The target is a CENP-V/GFA domain-containing protein from Gammaproteobacteria. The site on it spans several strands, their neighboring loops and a short stretch of helix, and mixes hydrophobic side chains with charged ones.

Target sequence: MVTGSCICNTIEFEVAGDDFEVVQCHCSKCRRITGSTADAMIVVPRNTLTWIKGLESISTYKSENGGGRSFCGNCGGPLPNEDGDVYWVPAGILNGDYKATVKAHIYVGSKLPWEEIGGSAPQYEENVT

The binder is a 123-residue nanobody that starts as: QVQLQESGGGLVQAGGSLRLTCALSERKLDNYYLGWFRQPPGKEREFVASLRSSSGSTHYTDSVKGRFTISRDNAENTLYLQMNSLKTEDTAVYYCAALDLPLLISISIKMYWGQGTQVTVSS

The predicted pose of the binder on its target:
Amino acid sequence: MVTGSCICNTIEFEVAGDDFEVVQCHCSKCRRITGSTADAMIVVPRNTLTWIKGLESISTYKSENGGGRSFCGNCGGPLPNEDGDVYWVPAGILNGDYKATVKAHIYVGSKLPWEEIGGSAPQYEENVT
Amino acid sequence: QVQLQESGGGLVQAGGSLRLTCALSERKLDNYYLGWFRQPPGKEREFVASLRSSSGSTHYTDSVKGRFTISRDNAENTLYLQMNSLKTEDTAVYYCAALDLPLLISISIKMYWGQGTQVTVSS
Repeated sequence: MVTGSCICNTIEFEVAGDDFEVVQCHCSKCRRITGSTADAMIVVPRNTLTWIKGLESISTYKSENGGGRSFCGNCGGPLPNEDGDVYWVPAGILNGDYKATVKAHIYVGSKLPWEEIGGSAPQYEENVT
Repeated sequence: QVQLQESGGGLVQAGGSLRLTCALSERKLDNYYLGWFRQPPGKEREFVASLRSSSGSTHYTDSVKGRFTISRDNAENTLYLQMNSLKTEDTAVYYCAALDLPLLISISIKMYWGQGTQVTVSS
């Protein structure tokens, strides 16, 4: 099990597993909702994630065209967002020792012009087709 | 389209063993997050065990750790759940599931589910 939390620790969760794949999305919506160069996400089956505490304090934003994000209502920290059969987990909030590999960068056609993407993971102008 | 079919369920006395089998159609298992889930009577479907095809890494819910073993046979496109030292609280409909790991980060990420197989553990 791997644990995660918001920075204020009001909300805690755990995920079954110790080996994850990260996708980084560089589209403008992902940049705006994170305030960063990309959104680094891990996808897990919904039933592998368990909320330990603070579930009632989660705030959720959903856009008109789909997509969404969940945040701590106290500190604003990003949290796993439920999307049908899966959770989208912000990669940066997982604790402890676990293995992670960047699988892909998507929407790199929309990346900030001053960002240089490191590493050897495949880069896609849009989504992986 | 991936289809999954469970088999091997049945009635067994507490302390007994069963082996569940999940056949996957038309796809290699190499790029899947594979798992077993169960739905006890009157409860929501819950996680039991998982296997990451690429690394062979396995994980188990605490209540089955040491008693259940998830494994696979790539040549037969088959996922297994060996269940030992069965308890009455293990009574449930058991489902196998697959999540395609080289998934498009698209609007429609979807798990594939089998139809389920009943396991009943009597005291």

Numbering runs sequentially along each chain and follows no antibody scheme. All structures and binding changes here are computed predictions, with nothing measured in the lab.

In the starting model, the nanobody's CDR2 sits by target D19, while CDR3 covers a hydrophobic patch that includes target V23, V43 and W88. Y33 in CDR1 and the framework residues F37 and F47 rest around target P45 and T48. Each variant is built from the best design so far, the working design, and compared with it.

## Variant 1: I109V

The bottom line on I109V in CDR3 is improved predicted binding. Isoleucine lies against target V43 and W88. Valine, one carbon smaller, keeps W88 and trades V43 for V86, while framework W113 gains a hydrogen bond to target D85. The smaller side chain may let this region settle more comfortably. The edit is kept.

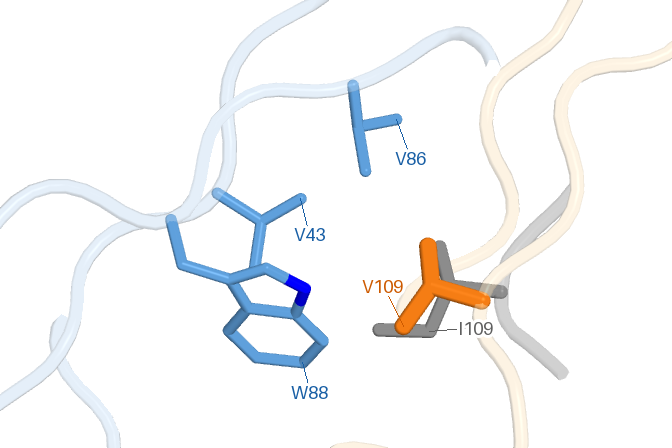
I109V, with the old side chain in gray, the new one in orange and target V43, V86 and W88 in blue. Only one of the repeated predictions is pictured each time, with dashes for its possible hydrogen bonds; only those that persist from model to model count as bonds in the text.

## Variant 2: S55L and S106N

In this binder, S55L in CDR2 with S106N in CDR3 reduces predicted binding. Leucine still touches target D19 but lacks the hydroxyl that hydrogen-bonded to it. Position 106 loses its hydrogen bond to target N127, and binder W113 loses its bond to D85. Either edit could be responsible, and both are dropped.

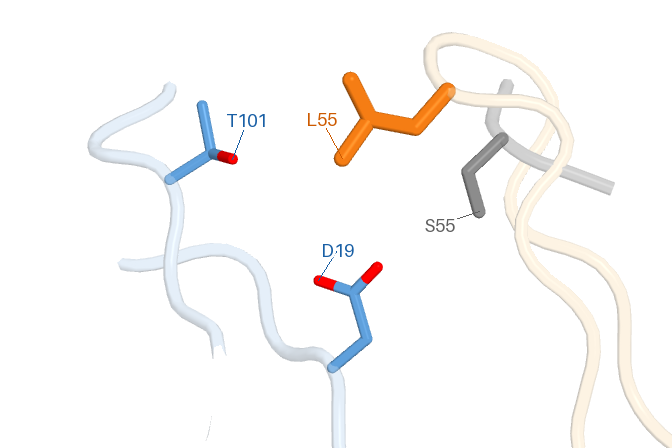
S55L beside target D19 and T101.

## Variant 3: R52Y, H59K and I105V

When R52Y and H59K in CDR2 and I105V in CDR3 enter the working design, predicted binding declines sharply. Beforehand, R52 forms a salt bridge with target E21, H59 rests on G17, and I105 grazes I106 and N127. The variant cannot be placed reliably on the target, so there are no new contacts to interpret. None of the edits is kept.

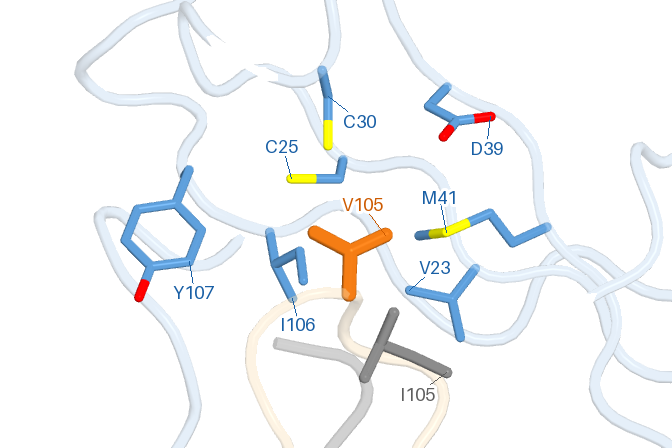
I105V laid onto the earlier pose, near target V23, M41 and I106.

## Variant 4: I107G

For I107G in CDR3, the verdict is better predicted binding. Glycine gives up the isoleucine's contact with target N127, while framework F37 gains one with target P45. Losing a contact does not itself explain a gain, but glycine's flexible backbone may help the loop fit. G107 joins the working design.

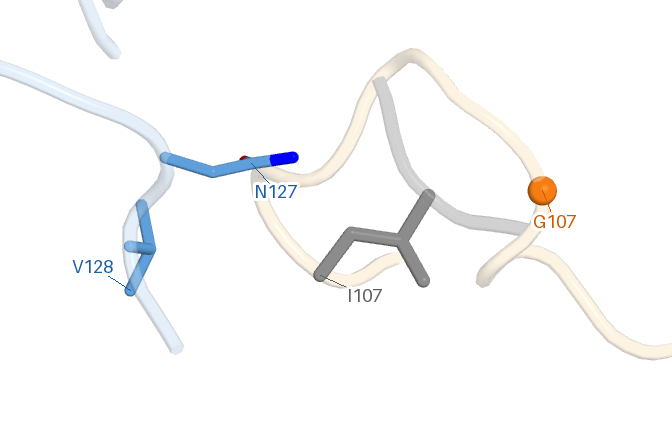
I107G near target N127 and V128.

## Variant 5: R52W and L103V

Pairing R52W in CDR2 with L103V in CDR3 greatly reduces modelled binding. R52 had bonded to target E21 and the backbone of D19, whereas L103 had no stable partner. A bulky ring may fit poorly at 52, but with two edits and no trustworthy pose, that remains a guess. Both are discarded.

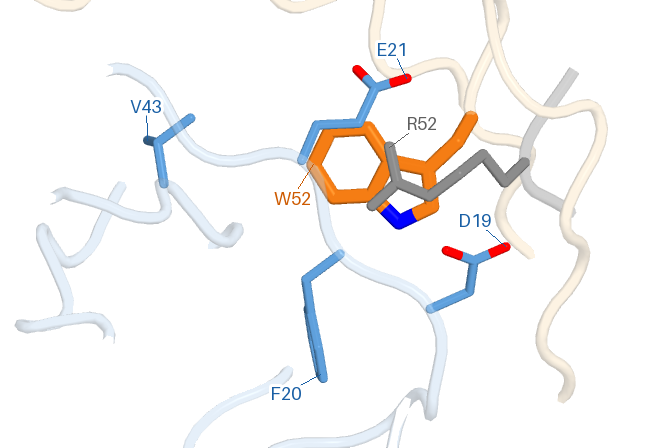
R52W with target D19, F20, E21 and V43.

## Variant 6: S57A

When S57A is introduced into CDR2, predicted binding declines. Serine sits against target D19 and hydrogen-bonds to it, while alanine only brushes it. Since the edit removes just the hydroxyl, that bond probably matters, and a new contact between binder I105 and target Y107 does not compensate. Serine stays.

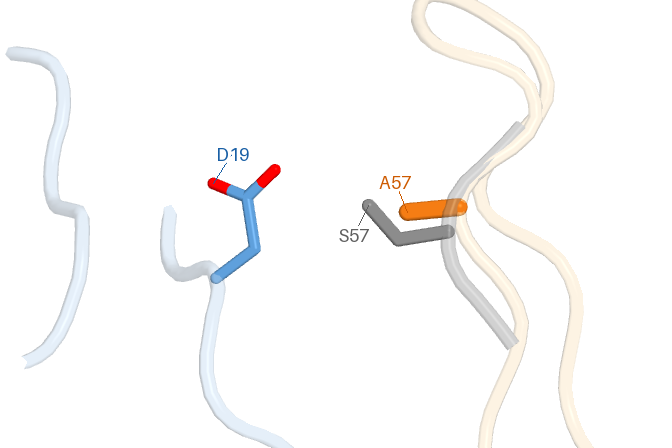
S57A next to target D19.

## Variant 7: I105P

The upshot of I105P in CDR3 is essentially unchanged predicted binding. Proline exchanges the isoleucine's contacts with target V23 and I106 for one with Y107. Elsewhere, binder N31 meets target K103, and L103 gains a backbone hydrogen bond to target N127. Gains and losses seem to cancel, and the working design keeps isoleucine.

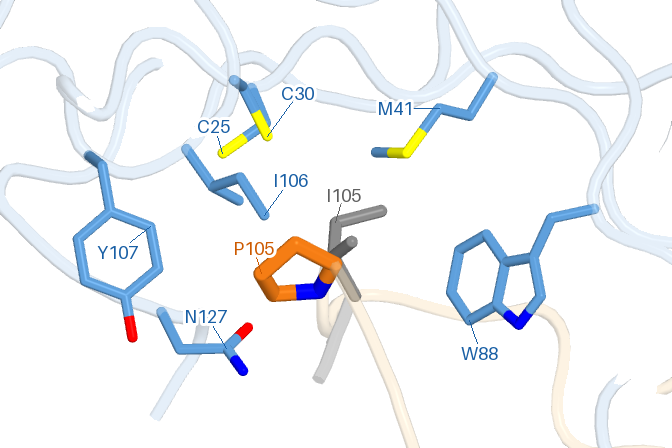
I105P among target M41, W88, I106, Y107 and N127.

## Variant 8: S57Y

In this nanobody, S57Y in CDR2 cuts predicted binding severely. Tyrosine loses the hydrogen bond to target D19 and lies on G17 and D18 instead. Binder N31 gains a bond to target K103, but F37, F47 and H59 lose their respective contacts with target P45, A16 and G17. The large ring appears to pry the neighboring interface apart, and it is not kept.

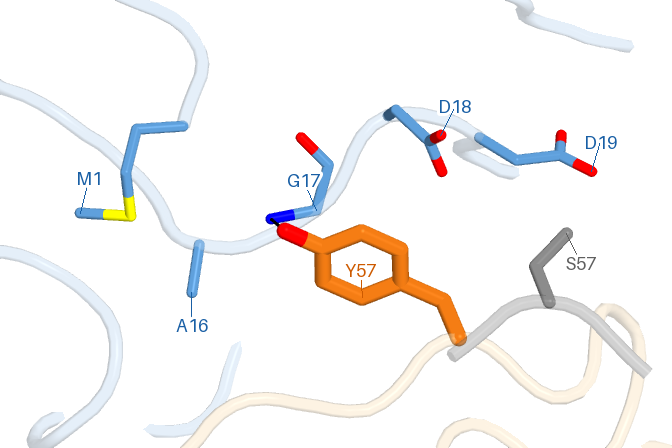
S57Y alongside target A16, G17, D18 and D19.

## Variant 9: N31D and P102D

With N31D in CDR1 and P102D in CDR3, predicted binding improves. N31 had only skimmed target K103, and P102 had no lasting contact. Now both aspartates form salt bridges with that lysine, and binder L99, L104 and I105 gain packing contacts.

These gains apparently outweigh placing D31 near the like charge of target E21 and losing the hydrogen bond from binder S54 to E21. Both edits carry forward, though their separate shares are unknown.

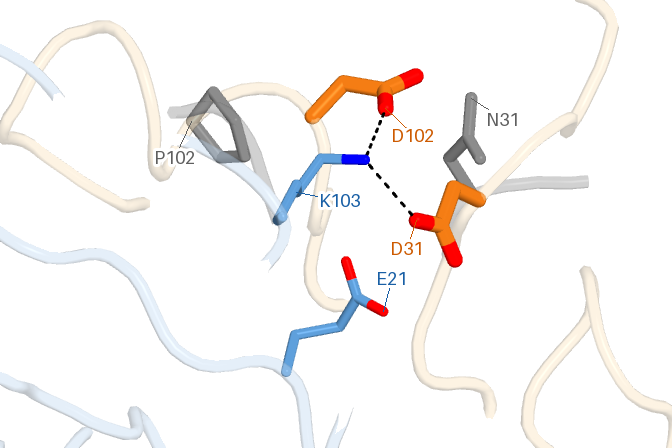
N31D and P102D with target E21 and K103.

## Variant 10: D31G, S55T and L104Y

The bottom line on D31G, S55T and L104Y, one in each CDR, is poorer predicted binding. Glycine gives up the salt bridge to target K103, and tyrosine holds V43 and W88 but loses V23. Threonine preserves the hydrogen bond to target D19, making it the least obvious suspect. All three are set aside.

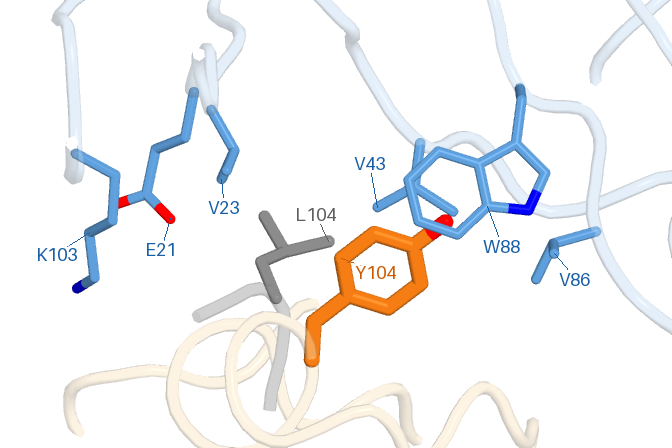
L104Y among target V23, V43, V86 and W88.

## Variant 11: R52I

In this binder, R52I in CDR2 boosts predicted binding. Arginine had formed salt bridges with target D19 and E21, which isoleucine hardly reaches, while binder L101 now settles against E21. The contacts explain this only partly. Exposed salt bridges can be worth little because water competes for the charges, and a compact side chain may leave CDR3 more room. I52 is kept.

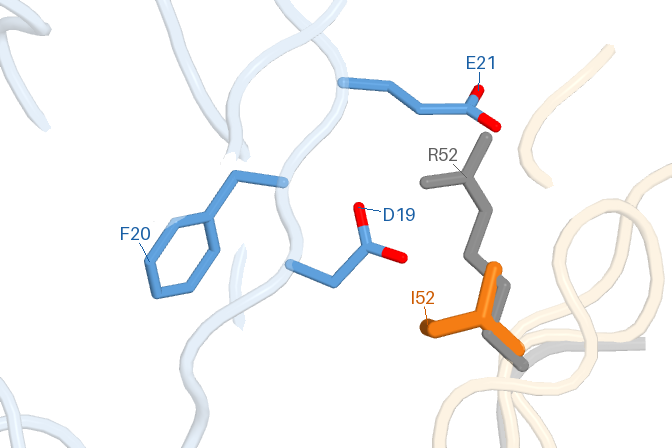
R52I beside target D19, F20 and E21.

## Variant 12: K28I

When K28I goes into CDR1, predicted binding declines. Neither lysine nor isoleucine makes consistent contact with the target, so the interface offers no direct explanation. An effect on the loop's shape is possible. The working design retains lysine.

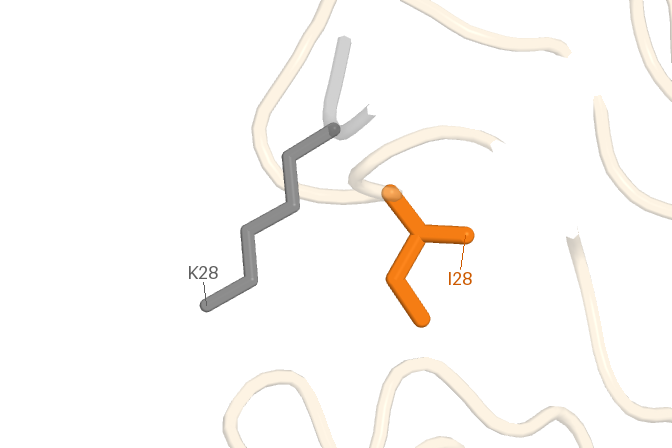
K28I, with the old binder laid onto the new pose and no target residue close enough to draw.

## Variant 13: Y33S and I105F

For Y33S in CDR1 with I105F in CDR3, the result is much poorer predicted binding. Y33 had rested on target P45, and I105 had nestled among I106, Y124 and V128, pairing backbones with V128. No dependable pose emerges for the variant. Removing a ring at 33 could leave a gap, and adding one at 105 could cause crowding. Neither edit is adopted.

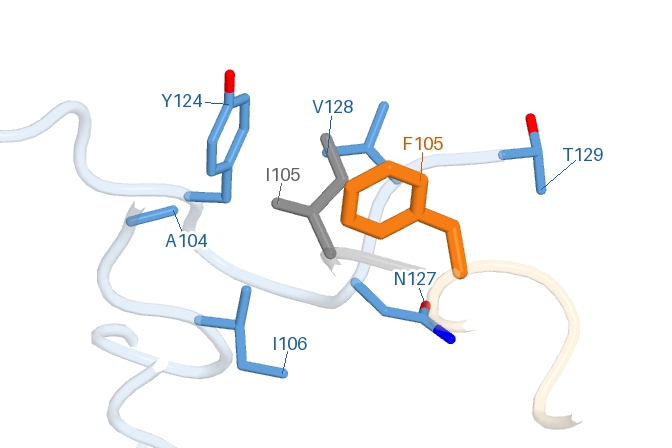
I105F laid onto the earlier pose, near target I106, Y124 and V128.

## Variant 14: S53T, L103A and L104M

Together, S53T in CDR2 and L103A and L104M in CDR3 boost modelled binding. Positions 53 and 103 have no regular target partner before or after. Methionine keeps the leucine's contacts with target V23, V43 and W88 and adds I42, while binder D102 and I105 gain packing against target K103. Its flexible chain plausibly fits the patch better, although no variant tests it alone. All three edits carry forward.

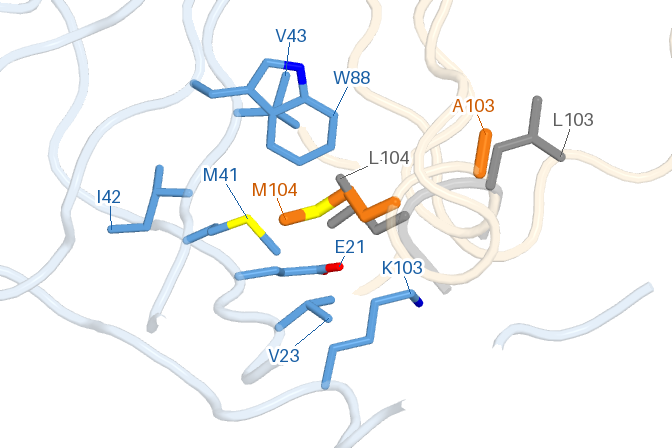
L104M and L103A with target V23, I42, V43, W88 and K103.

## Variant 15: I52L, L99T and S106L

Once I52L in CDR2 and L99T and S106L in CDR3 are introduced, predicted binding falls steeply. In the working design, I52 lightly touches target D19 and E21, L99 leans on V86, and S106 has a backbone hydrogen bond to N127. A smaller, more polar residue at 99 might weaken the packing, but the variant's placement is too uncertain to tell. The edits are dropped.

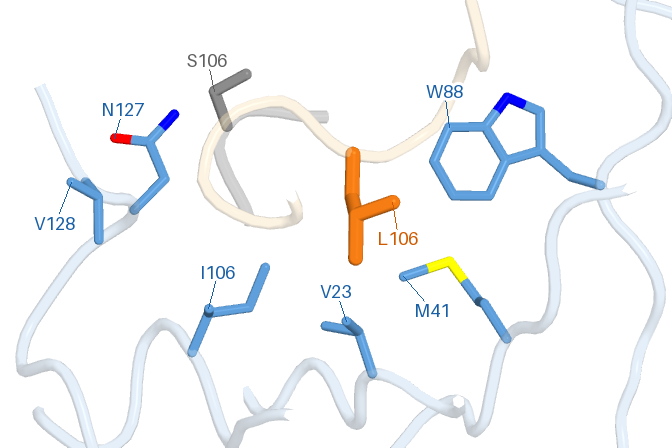
S106L laid onto the earlier pose, with target W88, I106, N127 and V128.

## Variant 16: L99N, D102Y and S106K

The verdict on L99N, D102Y and S106K, all in CDR3, is far weaker predicted binding. With no reliable pose, only the old contacts offer clues. Tyrosine removes the charge that paired with target K103, asparagine replaces a hydrophobic partner of V86, and lysine adds bulk and charge near N127. Any of these could contribute, and none is kept.

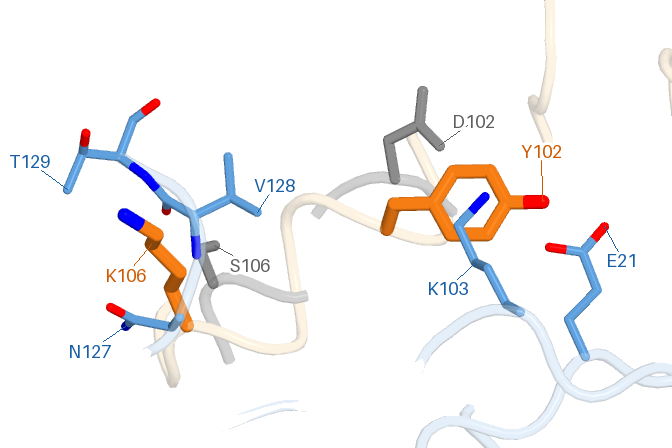
D102Y and S106K laid onto the earlier pose, near target E21, K103 and N127.

## Variant 17: Y33F, L99Q and V109A

In this binder, Y33F in CDR1 with L99Q and V109A in CDR3 strongly reduces predicted binding. The nanobody adopts a different pose, in which these positions leave target P45, V86 and W88. F33 lies against target Y107, E125 and E126, Q99 hydrogen-bonds to Y107 and N127, and A109 makes a backbone bond to N127. Weakened hydrophobic packing at the original site may explain the move. The working design is unchanged.

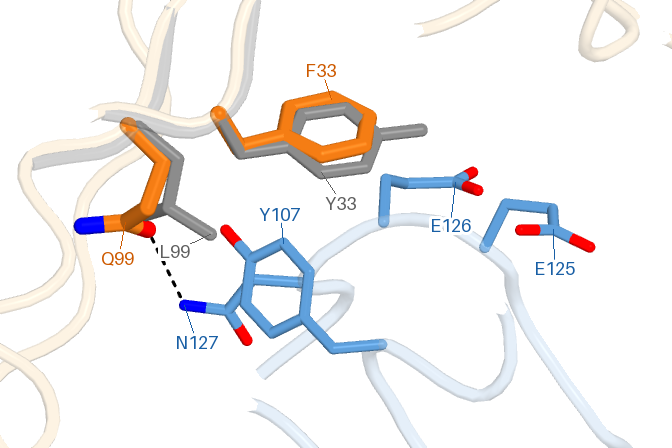
L99Q and Y33F by target Y107, E125, E126 and N127, with the old binder laid onto the new pose.

## The design and its site

The best design overall is variant 14, which carries N31D, R52I, S53T, P102D, L103A, L104M, I107G and I109V. Its predicted binding is far better than that of the starting nanobody, and its interface is modelled with confidence.

Final sequence: QVQLQESGGGLVQAGGSLRLTCALSERKLDDYYLGWFRQPPGKEREFVASLITSSGSTHYTDSVKGRFTISRDNAENTLYLQMNSLKTEDTAVYYCAALDLDAMISGSVKMYWGQGTQVTVSS

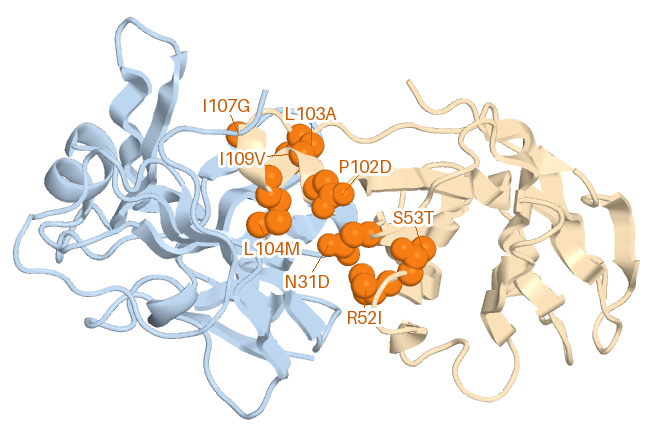
The whole final complex, with the target in pale blue, the binder in pale orange and side chains that differ from the start as orange spheres.

The predictions favor nonaromatic hydrophobic side chains over the target's V23, V43, V86 and W88, supplied here by binder L99, M104 and V109. Binder I105 extends that cover to target Y124 and V128, with glycine preferred to isoleucine at nearby 107. The binder's aromatic Y33, F37 and F47 hold the region around target P45 and T48.

At the polar edges, they favor small hydroxyl side chains at binder 55 and 57 for target D19, and aspartates at 31 and 102 for target K103. At 52, compact isoleucine is preferred to arginine despite the acidic neighbors.

They argue against removing the hydroxyl or adding a ring at 57, and against isoleucine at 28. Polar residues at 99, aromatics at 52 and replacements for S106 also look risky, though each appears only alongside other edits.